Substitutions in a minibinder against a Flavobacterium inclusion body protein

Target, possibly a single domain of the protein: MAKPVVITLTVQANTLFNLVNPTPVQIGACCSISDDNGGSGSPIENFTSTVFIDKNVKWKGETPDRGFSIAIDSIAYESNGTDVNFFDVSIIPGSGGRSGNANANVKKDDSLKGKLNEYILNFKVYDSGNNFKSFPIDPKLAINP

Starting binder, 65 residues: DRYLLRRRNYQLEAIYMRNSRGRDIYYISVARNEGGRYPSSAFFFRDREAYEEAKEYYRRFIESL

Folding the sequences together gives this model.
């Protein structure tokens, strides 16, 4: 049944904020992703959410670390040569603020069935003083045949 | 691979790293600190030259404030 999908990034913000020049592996180790449609995959660059044509996808961030907040800064399509962009724009901006979310509707285009959309999820970790640091992770979206 | 510049109410962050898929990520974030709500702009580049031009543009802008 086609529905909107919510993707949640959970970040160990205190640990990540205090790493010096972290590698992608170190960044990924501080992060986990889940969604409300049974998404799975490990490591984080293989995490895949199944989404639906003409339906909304929302990204939000959270952290258990008091004083910190997670903002979704942008969602950017990252072509690998065989995947496609599910959205009408190459970059979906976040709403701003310390806890901003991003969302967009998947195109109404049946040719997307069976395709993958590799993307870069950019997020910011804010500390209690409103200092921030930005980090990328690159999970995937899929649409069933 | 991380460059930070802060002046007045602006912060520029410019990042280069290689992702787990073996691709270079070039990322620039410019944010304004206005009353606890921060509008920001983020840019990805797959081309190092385009990234360096944008980084220099925003550096000059922020340092001219």
């Amino acid at each position: 049944m086609a529905k909107p999908v919510v993707i949640t990034l959970t970040v160990q913000a205190n640990t990540l904020f205090n790493l010096v020049n972290p590698t992608p592996v170190q960044i990924g180790a501080c992060c986990s992703i889940s969604d409300d449609n049974g998404g799975s995959g490990s490591p984080i660059e293989n995490f895949t959410s199944t989404v639906f044509i003409d339906k909304n996808v929302k990204w939000k961030g959270e952290t258990p670390d008091r004083g910190f907040s997670i903002a979704i800064d942008s969602i950017a399509y990252e072509s690998n040569g065989t995947d496609v962009n599910f959205f009408d724009v190459s970059i979906i901006p976040g709403s701003g603020g310390r806890s901003g979310n991003a969302n967009a509707n998947v195109k109404k285009d049946d040719s997307l069935k069976g395709k993958l959309n590799e993307y870069i999820l950019n997020f910011k970790v804010y500390d209690s003083g409103n200092n921030f640091k930005s980090f990328p992770i690159d999970p995937k979206l899929a649409i069933n045949p | 691979d991380r460059y930070l510049l802060r002046r007045r109410n602006y912060q520029l962050e410019a990042i280069y790293m290689r992702n787990s898929r073996g691709r270079d990520i070039y990322y620039i974030s410019v944010a304004r600190n206005e009353g606890g709500r921060y509008p920001s702009s983020a840019f990805f580049f797959r081309d190092r030259e385009a990234y360096e031009e944008a980084k220099e543009y925003y550096r000059r802008f922020i340092e001219s404030l």

The site lies mainly on the target's β-strands. It combines nonpolar and aromatic residues (Ala76, Ile91, Ile120, Tyr126, Phe132, Pro136) with Lys124 and several acids (Asp73, Glu78, Glu118, Asp138). All structures and binding outcomes here are computational estimates, and none has been measured.

1. The first candidate carries Glu13→Leu/Arg46→Met, in binder strand 2 and a loop. The starting design has no reliable pose, so its contacts are unknown. Predicted binding worsens, and the start remains the current lead. The candidate cannot be placed either, so contacts offer no explanation.

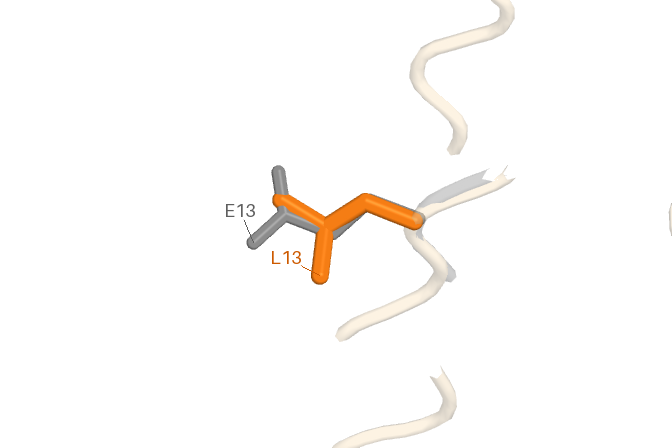
Glu13→Leu, with the old binder laid onto the new pose and no target residue near enough to draw; close-ups show old side chains gray, new ones orange and target residues blue. Each close-up shows one of several predicted models, with close polar atoms joined by dashes; the discussion ignores those that don't recur across predictions.

2. Ala31→Glu puts an acid on strand 3, where the alanine has no assignable contacts. The binder is predicted to bind more tightly, and this candidate becomes the current lead. In the pose that emerges, Glu31 hydrogen-bonds to target Tyr126 and lies against that ring and Phe132. Its reach and polar tip may help fix the binder's position.

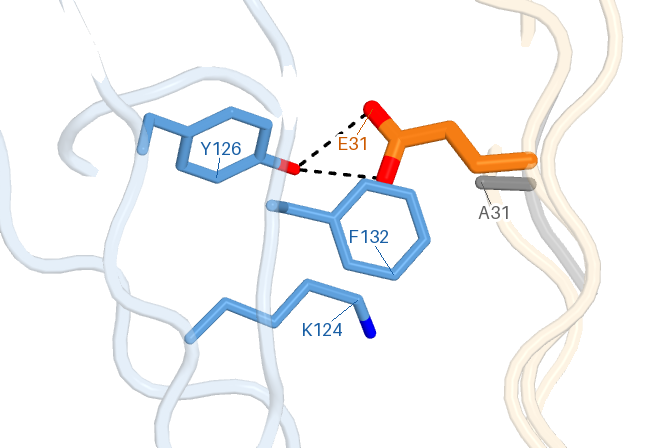
Ala31→Glu with target Lys124, Tyr126 and Phe132.

3. Ile15→Gly/Arg21→Phe alters strand 2 and the following loop. Ile15 rests on target Ser134, while Arg21 forms salt bridges with target Glu118 and Asp138 and hydrogen-bonds to the backbone of Glu45, Asp138 and Pro139. Predicted affinity declines sharply, and no dependable pose remains. Lost charge pairing, a strand loosened by glycine, or both could be responsible.

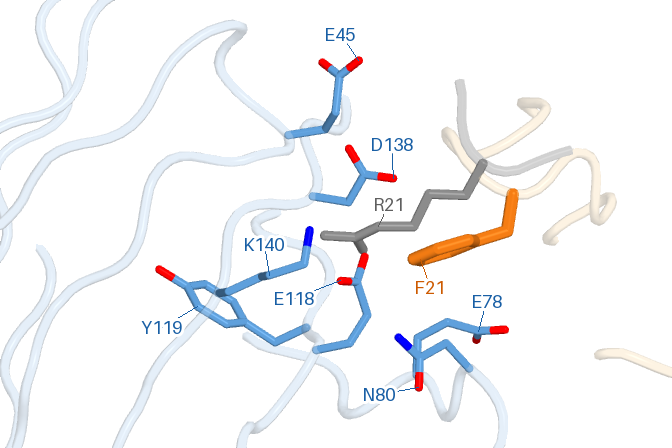
Arg21→Phe with target residues including Glu45, Glu118, Asp138 and Lys140.

4. Arg21→Leu changes the same salt-bridging arginine alone. The modelled effect on binding is negative, and the pose becomes uncertain. Leucine offers bulk without charge or side-chain hydrogen bonds, suggesting that this acidic patch depends on the guanidinium group.

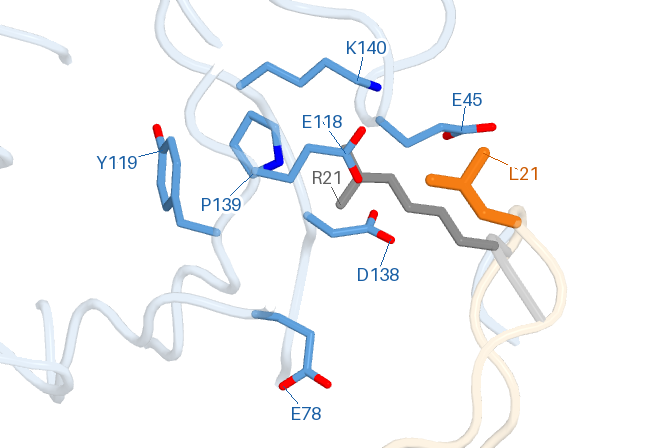
Arg21→Leu with target residues including Glu118, Asp138 and Pro139.

5. Glu13→Ile replaces a residue that touches target Lys133 and hydrogen-bonds to the side chain and backbone of Ser134. Computed binding moves far below the current lead, with no trustworthy pose. The isoleucine side chain cannot accept hydrogen bonds, a likely cause that also fits the earlier leucine-containing candidate.

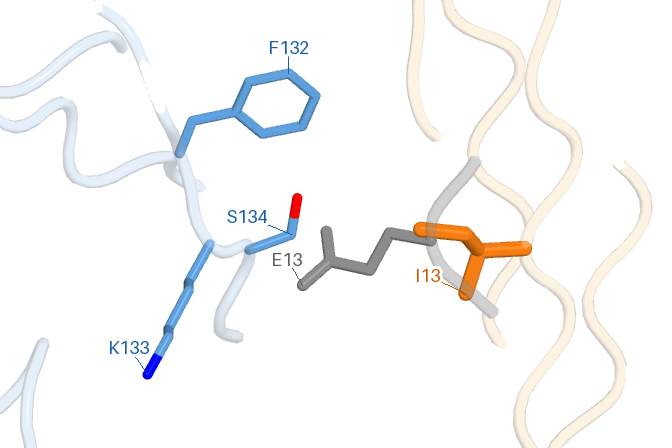
Glu13→Ile with target Phe132, Lys133 and Ser134.

6. Arg2→Gln shortens a strand 1 residue that hydrogen-bonds to the backbone of target Ser134 and leans on Phe135. The target is expected to be held more weakly. New contacts cannot be assigned, but glutamine may lack the reach or charge to engage that backbone.

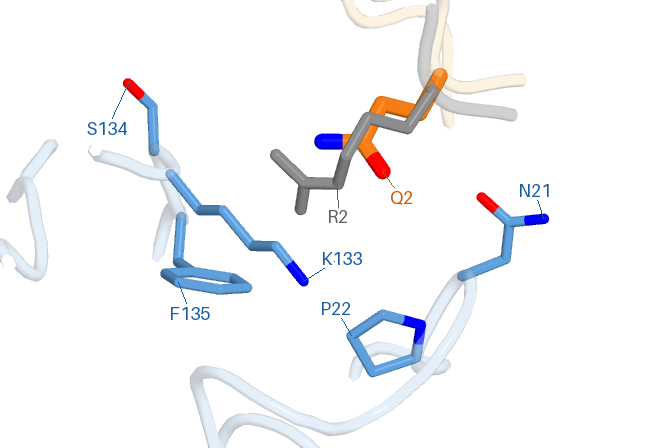
Arg2→Gln with target residues including Lys133, Ser134 and Phe135.

7. Ile15→Gly/Glu31→Arg removes the side chain resting on target Ser134 and reverses the charge beside Tyr126 and Phe132. Predicted binding worsens, and the pose is unresolved. Arginine could be repelled by nearby target Lys124, although its effect cannot be separated from that of glycine.

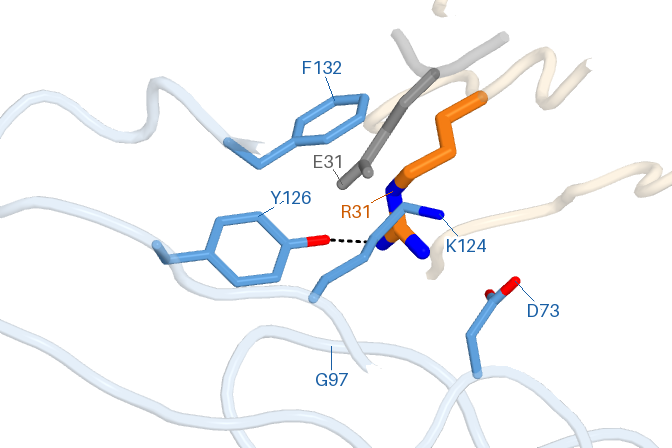
Glu31→Arg with target residues including Lys124, Tyr126 and Phe132.

8. Ser40→Leu/Phe44→Leu changes strand 4, where Ser40 grazes target Asp73 and Lys124, and Phe44 sits against Ala76 and Asn122. The pair is predicted to tighten binding and joins Glu31 in the current lead. Leu40 has no persistent contact, and Leu44 only brushes target Ala76. Elsewhere, Glu31 gains a salt bridge with target Lys124, Arg2 meets target Lys133, and Glu13 meets target Phe132. The benefit may therefore come from how the whole sheet settles, and neither substitution can be credited alone.

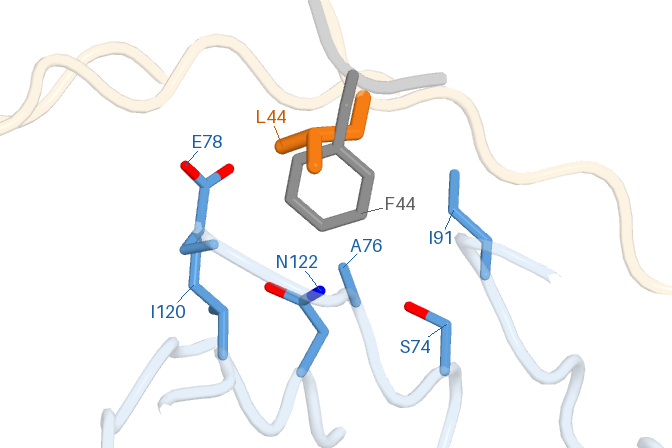
Phe44→Leu with target residues including Ala76, Ile120 and Asn122.

9. Met17→Arg/Ala42→Lys adds two positive charges. Met17, on strand 2, nestles against target Pro24, Ile27 and Pro136, while Ala42, on strand 4, just reaches Asp73. Predicted affinity falls steeply, and the binder cannot be reliably placed. A charge in methionine's nonpolar niche is a plausible cause, though the long lysine may contribute.

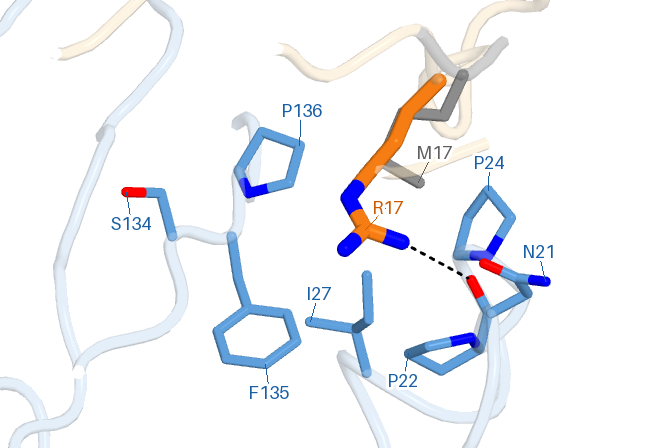
Met17→Arg with target residues including Pro24, Ile27 and Pro136.

10. Leu40→Tyr enlarges a strand 4 residue that has no steady partner. The computed effect on binding is neutral, so leucine stays. Tyr40 hydrogen-bonds to target Asp73 and lies against Lys124, and binder Tyr38 now meets target Asn130. These added contacts bring no evident gain, perhaps because they only repay the cost of displacing water from charged groups.

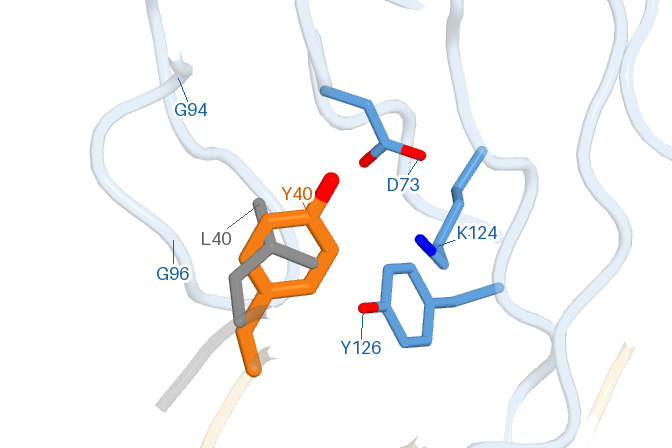
Leu40→Tyr with target residues including Asp73 and Lys124.

11. Asn19→Asp, at the end of strand 2, converts an amide that hydrogen-bonds to target Asp138 into an acid. Modelled binding moves strongly upward, and the candidate becomes the current lead. Local contacts do not explain this, since Asp19 sits near the like charges of target Glu78 and Asp138. The pose shifts, however. Binder Arg2 leaves target Lys133, Ser134 and Phe135 to hydrogen-bond with the Phe132 backbone, binder Leu4 settles against Phe132, and binder Arg6 bonds to the backbone of target Asn130. This fuller engagement of strand 1 may outweigh the repulsion.

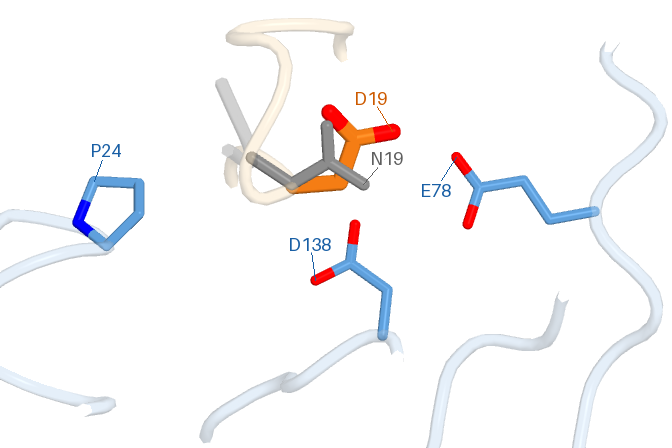
Asn19→Asp with target Pro24, Glu78 and Asp138.

12. Arg18→Met/Ala42→Asp alters strands 2 and 4. Arg18 skims target Pro24 and Pro136, and Ala42 now rests on target Ile91. The target is expected to be held much more weakly, and no clear pose survives. A carboxylate pressed against Ile91, near target Asp73, could be costly, but neither substitution is tested alone.

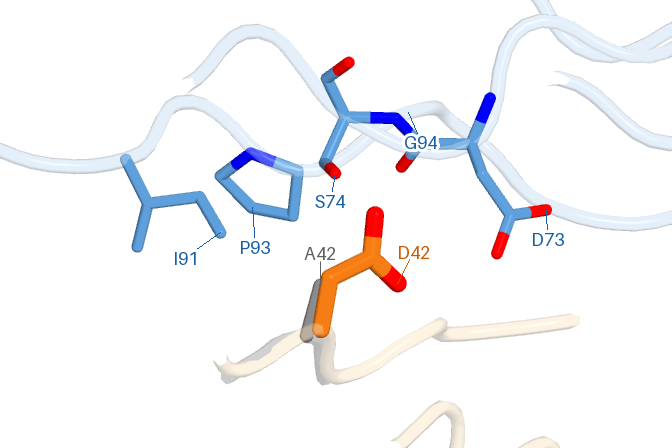
Ala42→Asp laid onto the earlier pose, with target residues including Asp73, Ile91 and Pro93.

13. Leu44→Val/Arg46→Glu shortens the residue covering target Ala76 and Ile120 and reverses a loop charge paired with target Glu78. Predicted binding worsens greatly, leaving no credible pose. Glu46 would presumably repel its former partner, and valine may fall short of the nonpolar patch. Their shares are unknown.

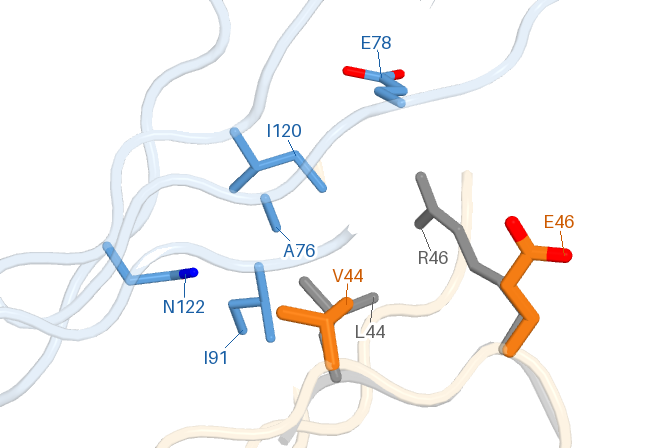
Leu44→Val/Arg46→Glu laid onto the earlier pose, with target residues including Ala76, Glu78 and Ile120.

14. Ala42→Val adds nonpolar bulk against target Ile91. Binding is predicted to be about as tight as before, and alanine is retained. Val42 also reaches target Ser74 and Pro93, and Leu40 meets target Gly94, but Leu44 loses target Ala76. The gains and the loss may cancel.

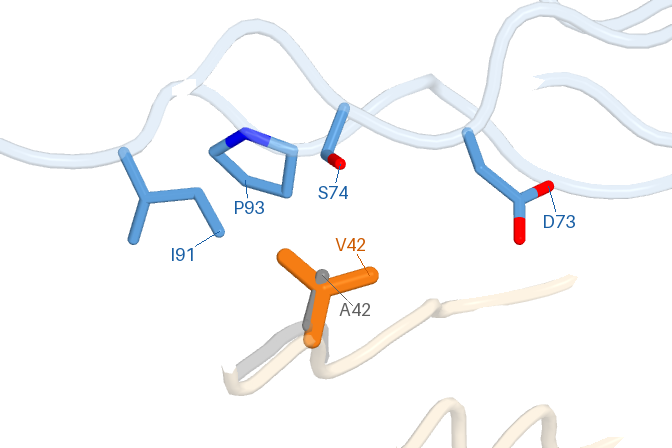
Ala42→Val with target Asp73, Ser74, Ile91 and Pro93.

15. Arg23→Ala truncates a strand 3 residue that forms a salt bridge with target Glu78. Computed affinity drops far below the current lead, and the pose becomes indeterminate. Binder Arg46 apparently cannot compensate, perhaps because Arg23 also offsets the repulsion between binder Asp19 and that glutamate.

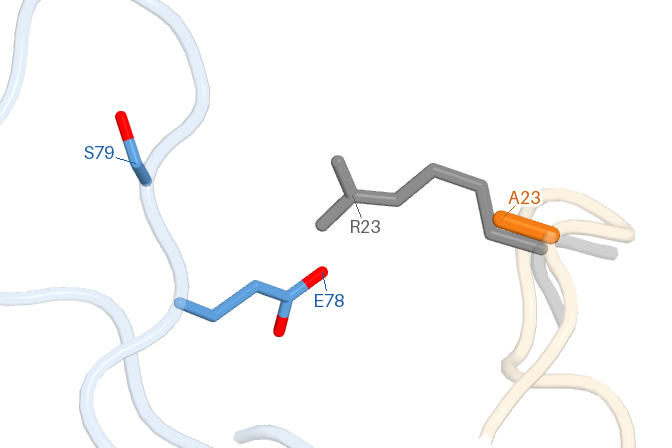
Arg23→Ala laid onto the earlier pose, with target Glu78 and Ser79.

16. Arg21→Pro replaces the loop arginine, which in the shifted pose pairs with target Glu118. The predicted effect on binding is strongly negative, with no settled pose. Proline may distort the loop, but loss of the positive charge is the explanation it shares with leucine and phenylalanine.

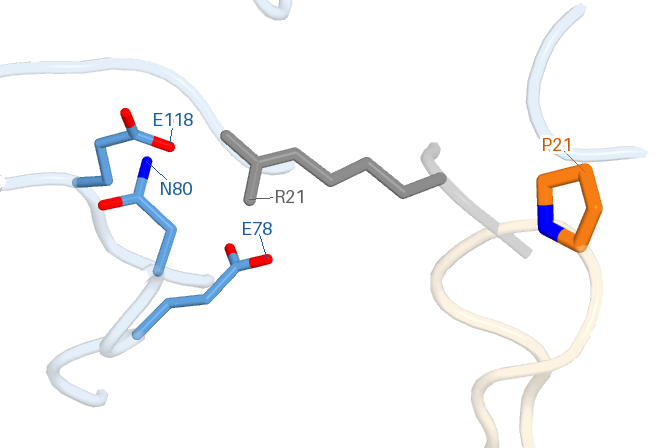
Arg21→Pro laid onto the earlier pose, with target Glu78, Asn80 and Glu118.

17. Ser20→Asn/Ser29→Asn enlarges two serines. Ser20, in the loop, touches target Glu45 and hydrogen-bonds to Asp138 through both backbone and side chain, while Ser29, on strand 3, bonds to target Lys124. Modelled binding moves sharply downward, and new contacts cannot be assigned. An amide may not fit where a compact hydroxyl does, at either position or both.

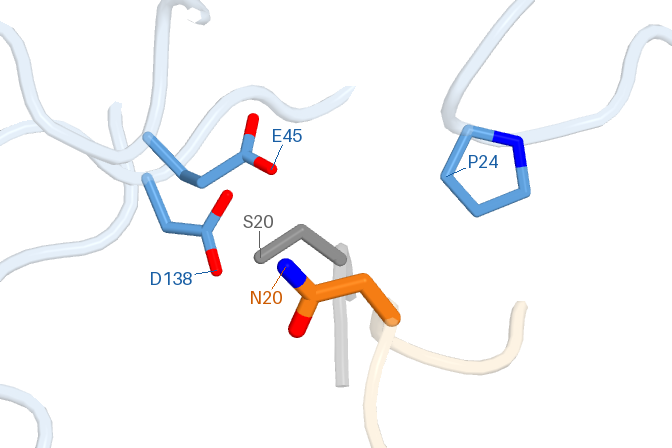
Ser20→Asn laid onto the earlier pose, with target Pro24, Glu45 and Asp138.

The best design is candidate 11, carrying Asn19→Asp/Ala31→Glu/Ser40→Leu/Phe44→Leu. It has a confidently modelled interface and is predicted to bind far better than the start.

Final sequence: DRYLLRRRNYQLEAIYMRDSRGRDIYYISVERNEGGRYPLSAFLFRDREAYEEAKEYYRRFIESL

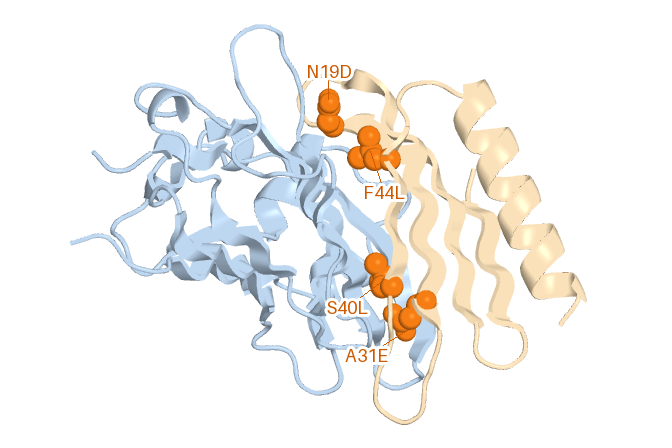
The final complex, with the target pale blue, the binder pale orange and side chains that differ from the start as orange spheres.

The predictions favor a binder that meets the target's acids with arginines: Arg21 for target Glu118, and Arg23 and probably Arg46 for target Glu78. They also favor Glu13, which ends up engaging target Lys124 and Ser134, and Arg2, which joins binder Leu4 and Arg6 around target Phe132. Acids are preferred at binder positions 19 and 31, apparently for their influence on the pose, with Glu31 finally lying beside target Gly96 and Gly97.

On weaker evidence, mostly from paired substitutions, the predictions favor small hydroxyls at binder positions 20 and 29 and nonpolar side chains over the nonpolar patches: Met17 on target Pro136, alanine or valine at 42 on target Ile91, and Leu44 on target Ala76 and Ile120. Position 40 accepts leucine or tyrosine. They disfavor removing the interface arginines, making position 13 hydrophobic, and, with the same caution about paired changes, placing glycine at 15 or charges at 17 and 42.